# Mutating a nanobody against a nuclear transport factor 2 family protein

The target was a nuclear transport factor 2 family protein from Bacteroidota.

Target sequence: MRKLFIAFIAMAMLSACGNKTTPVAEEKPYDLEEVKTFIDSANKVYGDRFKTNDTAYYAATYCKDAVIMPEQMPQVSGRDGIRNFNYDEGKNKDFKVVISATSVYGGPDAVIEEGYYTFPGDDGVIVDKGKFIAIWKQEDGKWKLYREIWNTDNAPSK

Starting nanobody (the binder), numbered sequentially along the chain: QVQLVESGGGLVQPGGSLRLSCAASGSEFRRLFVGWYRQAPGEQRESVASMNRSGDTNYADSVKGRFTISRDNAKNTVALQMNSLKPEDTAVYYCHALFAQYKNIKTYWGQGTQVTVSS

All structures and effects described here were predicted by computation and assessed at the binding interface, not measured.

## F33Y, R53K, Y102L and K103R

Together, these mutations were predicted to be beneficial. In CDR3, R103 kept the lysine's salt bridge to target E148 and also reached target N43 and L145. L102 gave up a hydrogen bond to E148 but retained the tyrosine's largely hydrophobic surroundings. In CDR2, K53 switched its salt bridge from target E71 to D128, while CDR1's Y33 exchanged target V125 for F95. Credit could not be divided, and the whole candidate became the best design so far.

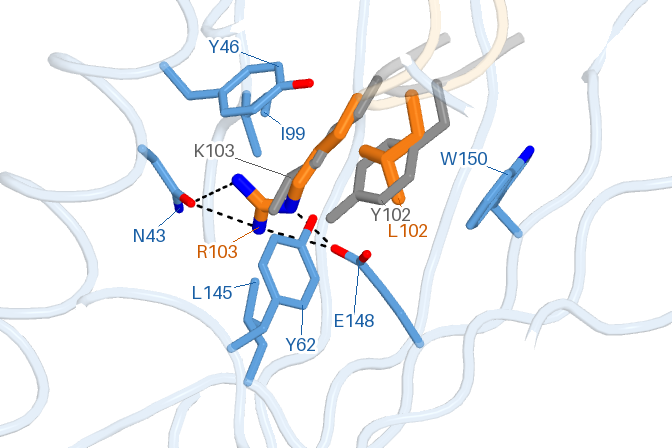
Binder K103R and Y102L near target N43, Y46, E148 and W150, with old side chains gray, new ones orange and target residues blue. These views use one predicted model apiece and draw its polar contacts as dashes; some don't hold up in repeat predictions, and the text doesn't count them.

## A100W and T107H

This CDR3 pair was predicted to weaken binding greatly. The alanine had rested against target F119, and tryptophan spread onto V97, Y117 and D128 as well. H107 lost the threonine's hydrogen bonds to target D88 and lay against N92. The extra surface may have been poor compensation for those bonds.

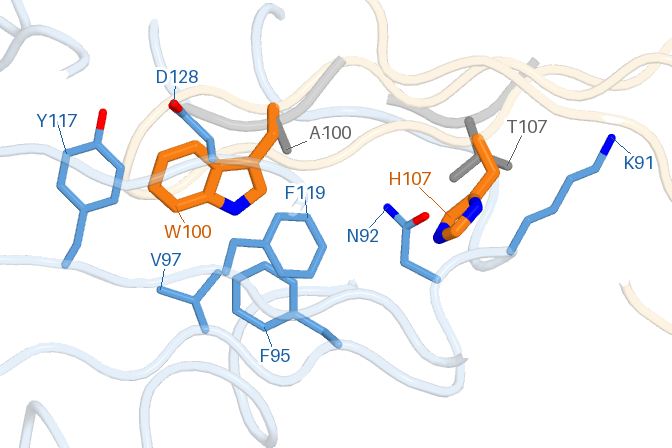
Binder A100W and T107H with target N92, F95, Y117 and F119.

## N58G and K106R

These mutations were expected to help. R106 traded a hydrogen bond to the backbone of target F85 for contact along F85, N86 and Y87, a stretch that may suit arginine's broad, flat end. Glycine at CDR2 position 58 largely withdrew from target D122 and V125, while binder Y33 and Y37 gained hydrogen bonds to D122. Both mutations were carried forward.

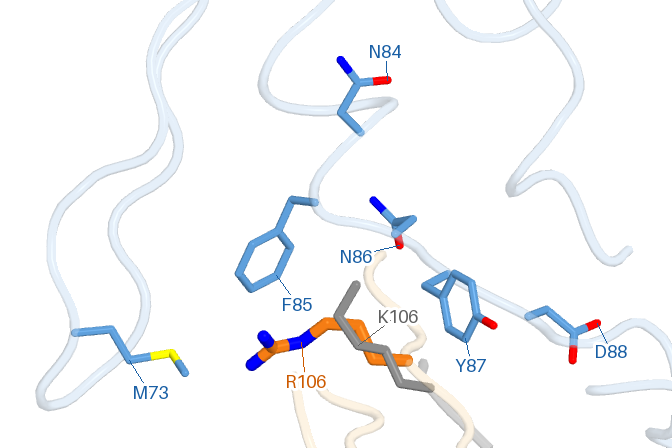
Binder K106R beside target F85, N86 and Y87.

## A100G and R103E

The candidate was predicted to be strongly deleterious. G100 lost target F119, and E103 forfeited the arginine's salt bridges to target E113 and E148, ending up by D128 as the binder shifted. Bringing a negative charge to an acidic site was a plausible cause, though the glycine may have contributed.

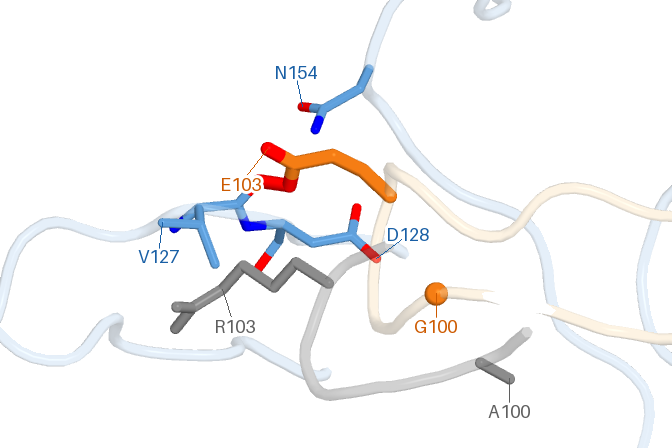
Binder R103E and A100G near target V127, D128 and N154, with the old binder laid onto the new pose.

## N52V and T107Y

These changes were expected to hurt badly. V52 touched target V127 but could not replace the asparagine's hydrogen bond to the backbone of target I126. Y107 met only target N92, abandoning the threonine's hydrogen bonds along Y87, D88 and E89. At both sites, a short polar side chain seemed better matched to the target's loops.

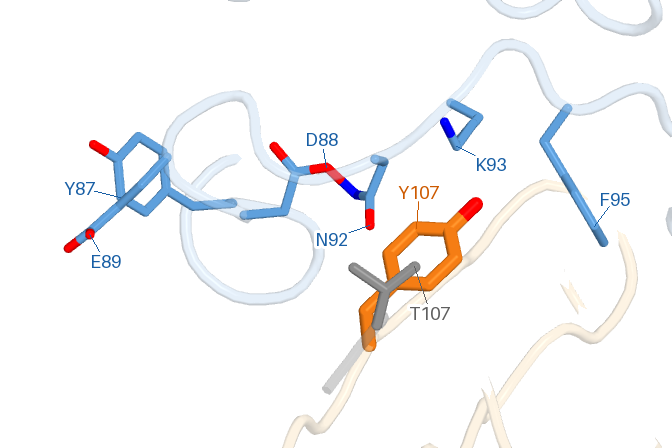
Binder T107Y with target Y87, D88, E89 and N92.

## R30S and R106I

This pair was predicted to be neutral. R30, in CDR1, had only grazed target P156, so serine had little to lose. I106 kept target F85 but let go of N86 and Y87, suggesting that arginine's wider reach was not essential. The best design so far stood.

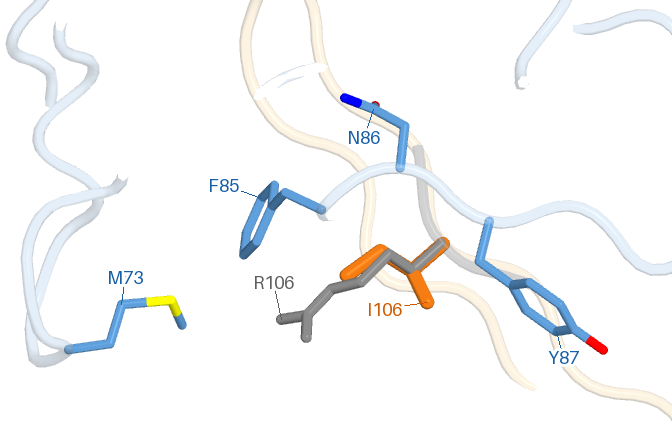
Binder R106I near target F85, N86 and Y87.

## R30G, S54F, G55S and R103Y

A large weakening of binding was predicted. Y103 hydrogen-bonded to target E148 but could not reproduce the arginine's salt bridges. F54 lost the serine's hydrogen bonds to target N154 and A155. G30 gained a backbone bond to target S157, while S55 made no lasting contact. The binder shifted, and its K53 and N73 lost bonds to S157, so the damage probably involved both CDR2 and CDR3.

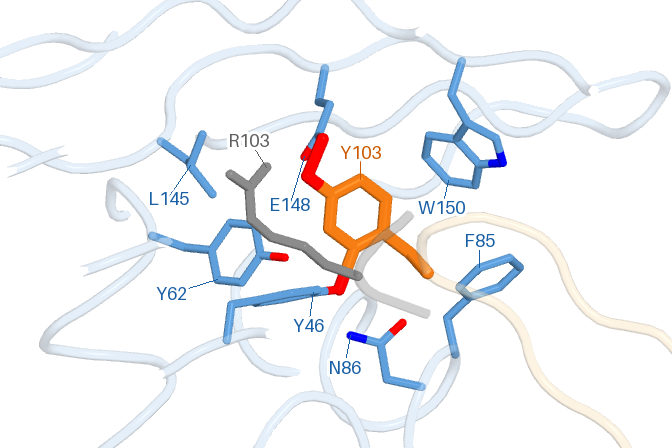
Binder R103Y among target Y46, N86, E148 and W150.

## Y33D and T107S

The combination was predicted to be deleterious. D33 kept target V127 but lost V125 and the hydrogen bond to D122, and it brought negative charge toward an acidic loop. S107 preserved the backbone pairing with target Y87 but not the hydrogen bonds to D88 and E89. Threonine's methyl group may have helped orient its hydroxyl.

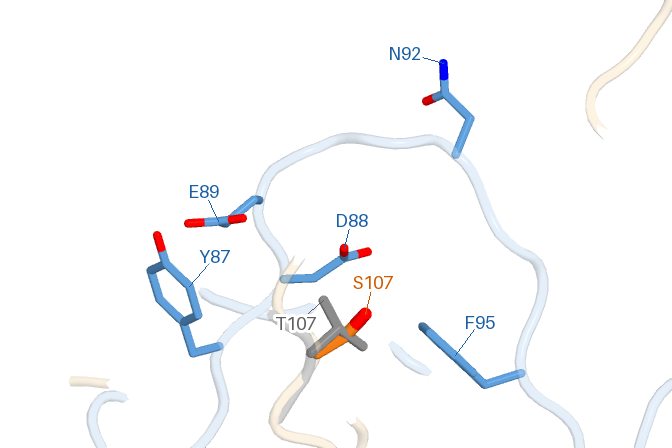
Binder T107S beside target Y87, D88, E89 and F95.

## A100M and R106S

These mutations were predicted to weaken binding sharply. M100 extended beyond target F119 to V97 and Y117, whereas S106 left the F85–Y87 stretch and merely brushed target D88. CDR2 also lost hydrogen bonds to target N154. Methionine may have been too large, although trimming residue 106 was an equally available explanation.

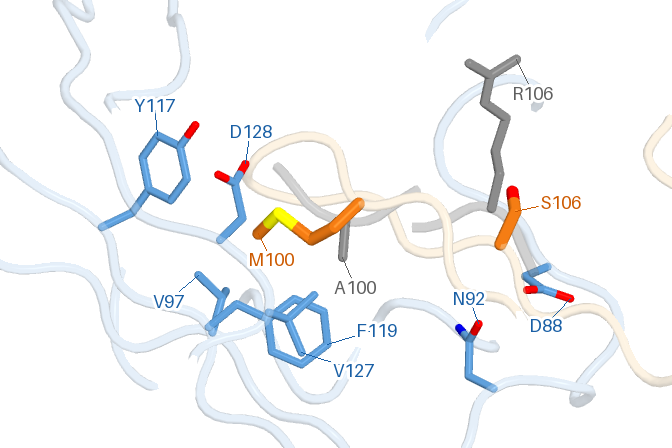
Binder A100M and R106S with target D88, V97, Y117 and F119.

## A100L and Q101Y

This candidate was expected to hurt binding severely. L100 added contacts with target Y117 and D128. Y101 lost the glutamine's hydrogen bond to target W150 and turned from Y117 and T152 toward P70 and F85. Enlarging neighboring residues may have disturbed how CDR3 sat against the target.

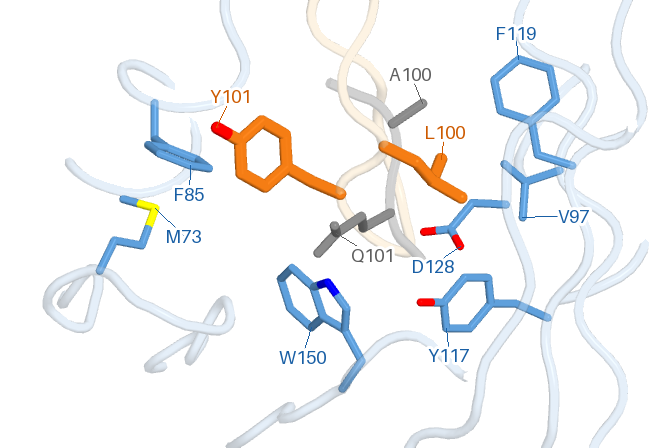
Binder Q101Y and A100L near target F85, Y117, F119 and W150.

## R30N, S54A, L98Y and N104G

The set was predicted to be deleterious. N30 settled against target P156, but A54 lost the hydrogen bonds to target N154 and A155. In CDR3, Y98 gave up the leucine's hydrophobic contacts with target F95 and V127. G104 still bonded to target N86 through its backbone but no longer touched F85. These scattered losses may have added up.

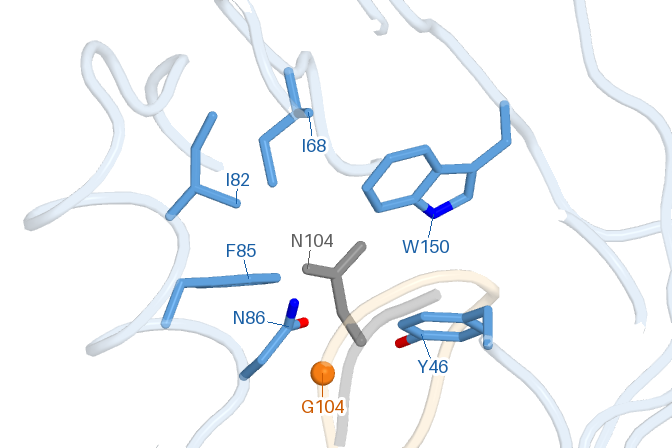
Binder N104G next to target F85 and N86.

## R31F and K53R

The predicted effect was neutral, and neither mutation was kept. F31 lay against target Q72 and P156, where arginine had only skimmed Q72. R53 moved the salt bridge from target D128 back to E71 and retained the backbone bonds to S157. Either basic residue apparently could find an acidic partner here.

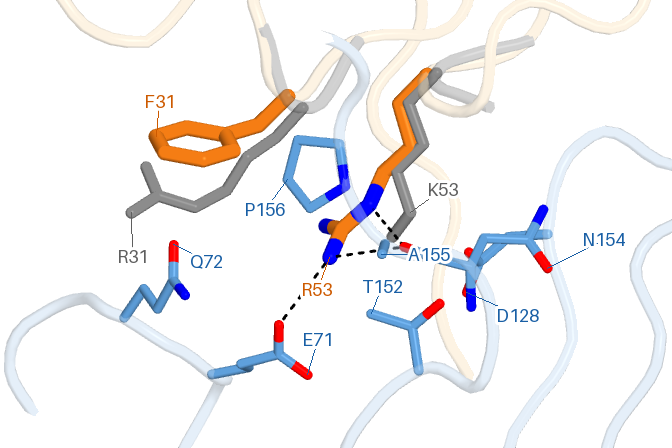
Binder K53R and R31F with target E71, Q72, D128 and P156.

## S54N and R103K

These substitutions were expected to make little difference. N54 kept the hydrogen bond to the backbone of target A155. K103 retained the salt bridge to target E148, though it lost E113 and N43. Positive charge therefore seemed more important than arginine's particular reach. The best design so far was unchanged.

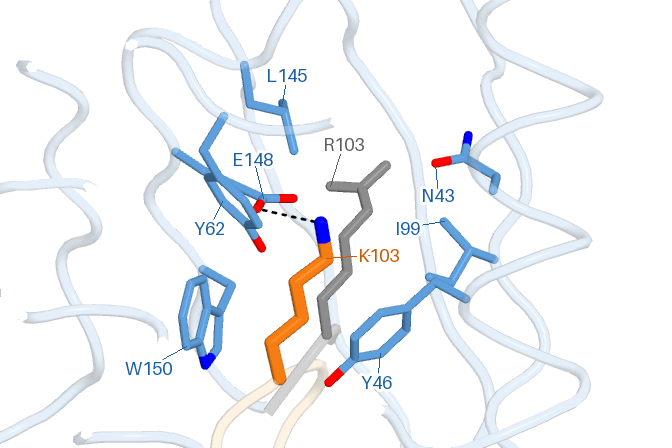
Binder R103K near target N43, Y46, E148 and W150.

## F99H and A100V

This pair was predicted to be neutral and was not adopted. H99 lost the phenylalanine's contact with target F85, while V100 held F119 and added V127. A modest enlargement at position 100 appeared tolerable, unless the effects simply offset each other.

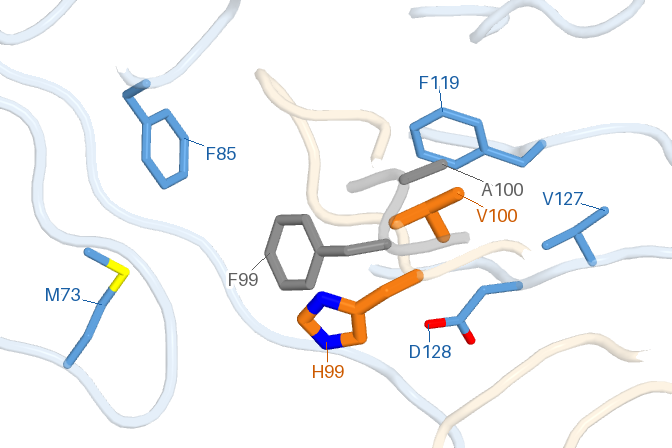
Binder A100V and F99H with target F85, F119 and V127.

## Y33R and Y108S

These mutations were predicted to strengthen binding. Tyrosine 33 had hydrogen-bonded to the backbone of target D122. Arginine instead formed salt bridges with D122 and D123 while lying against F95 and V127, its charged tip and aliphatic stem suiting that mixed surface. S108, in CDR3, mostly released target Y87, which binder Q1 picked up. Charge complementarity was the likelier explanation, though it was not isolated. This became the best design so far.

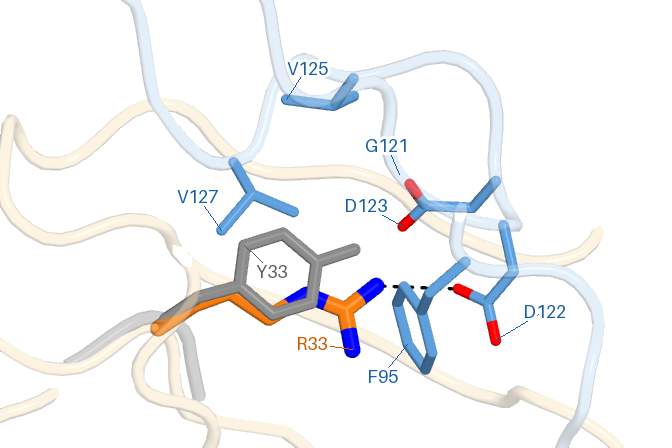
Binder Y33R beside target F95, D122, D123 and V127.

## R33Y, A100V, Q101N and I105L

The candidate was predicted to be highly deleterious. Y33 surrendered the salt bridges to target D122 and D123, and the shorter N101 lost the hydrogen bond to target W150 along with Y117 and T152. L105 kept target F50 and gained D88 and F119, but lost a backbone bond to N86. V100 again added target V127. The missing polar interactions probably outweighed the new packing.

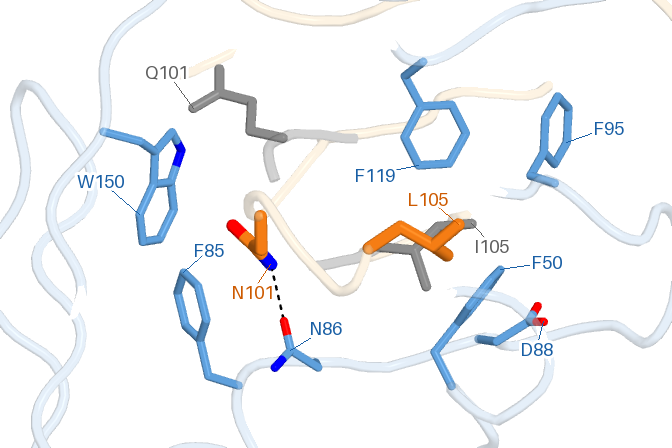
Binder I105L and Q101N with target F50, N86, F119 and W150.

## K53W and T107K

Binding was predicted to weaken. W53 preserved the backbone bonds to target S157, but replaced the salt bridge to D128 with a hydrogen bond and lost N154. K107 formed a salt bridge with target D88 at the expense of the threonine's hydrogen bonds to D88 and E89. The new ion pair apparently did not repay these losses.

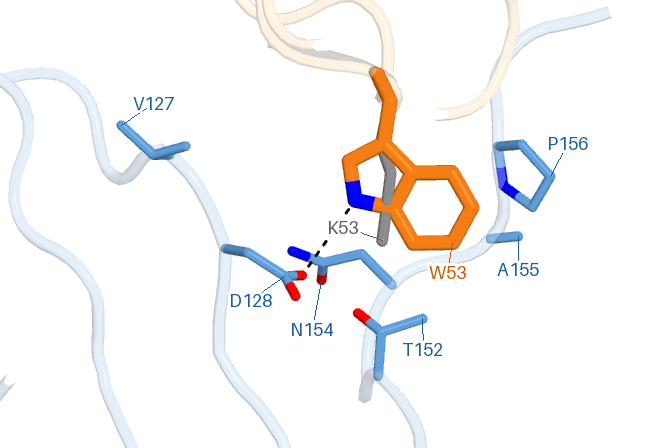
Binder K53W near target D128, T152, N154 and P156.

## S50D and S108R

This pair was expected to hurt. In CDR2, S50 had hydrogen-bonded to target D123, whereas aspartate put like charge beside D122 and D123, and binder R33 lost its salt bridge to D123. R108 gained contact with target Y87 and a salt bridge to E89, but repulsion at position 50 probably dominated.

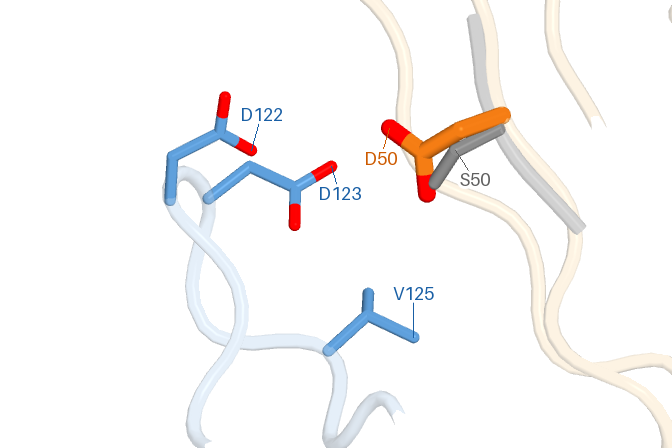
Binder S50D beside target D122, D123 and V125.

## The final design and what the target wants

The best design overall came from the Y33R and Y108S candidate. It carried F33R, R53K, N58G, Y102L, K103R, K106R and Y108S relative to the start and was predicted to bind far better, with a confidently modelled interface.

Final sequence: QVQLVESGGGLVQPGGSLRLSCAASGSEFRRLRVGWYRQAPGEQRESVASMNKSGDTGYADSVKGRFTISRDNAKNTVALQMNSLKPEDTAVYYCHALFAQLRNIRTSWGQGTQVTVSS

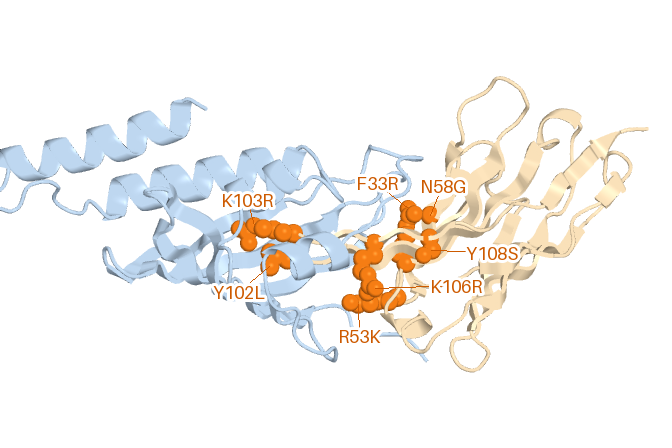
The whole final complex, with the target pale blue, the binder pale orange and side chains that differ from the start as orange spheres.

Although mutations were always tested in groups, the predictions favored positive charge facing the target's acidic sites: arginine at binder position 33 for D122 and D123, and lysine or arginine both at 53, for D128 or E71, and at 103, for E148.

In CDR3, they favored leucine at 98 against target F95 and V127, a small residue such as alanine at 100 against F119, and leucine at 102 among I99, Y117, F132 and W150. Polar anchors accompanied this packing: binder Q101 to target W150, and binder T107 to target Y87–E89, where every candidate replacing the threonine fared worse. In CDR2, short hydrogen-bonding side chains were preferred at 50, 52 and 54. Binder positions 30, 31 and 99 looked more permissive.

The predictions argued against acidic residues at binder positions 33, 50 and 103, against glycine or bulky residues at 100, and against aromatics in place of the charged or polar anchors, even when they offered new contacts.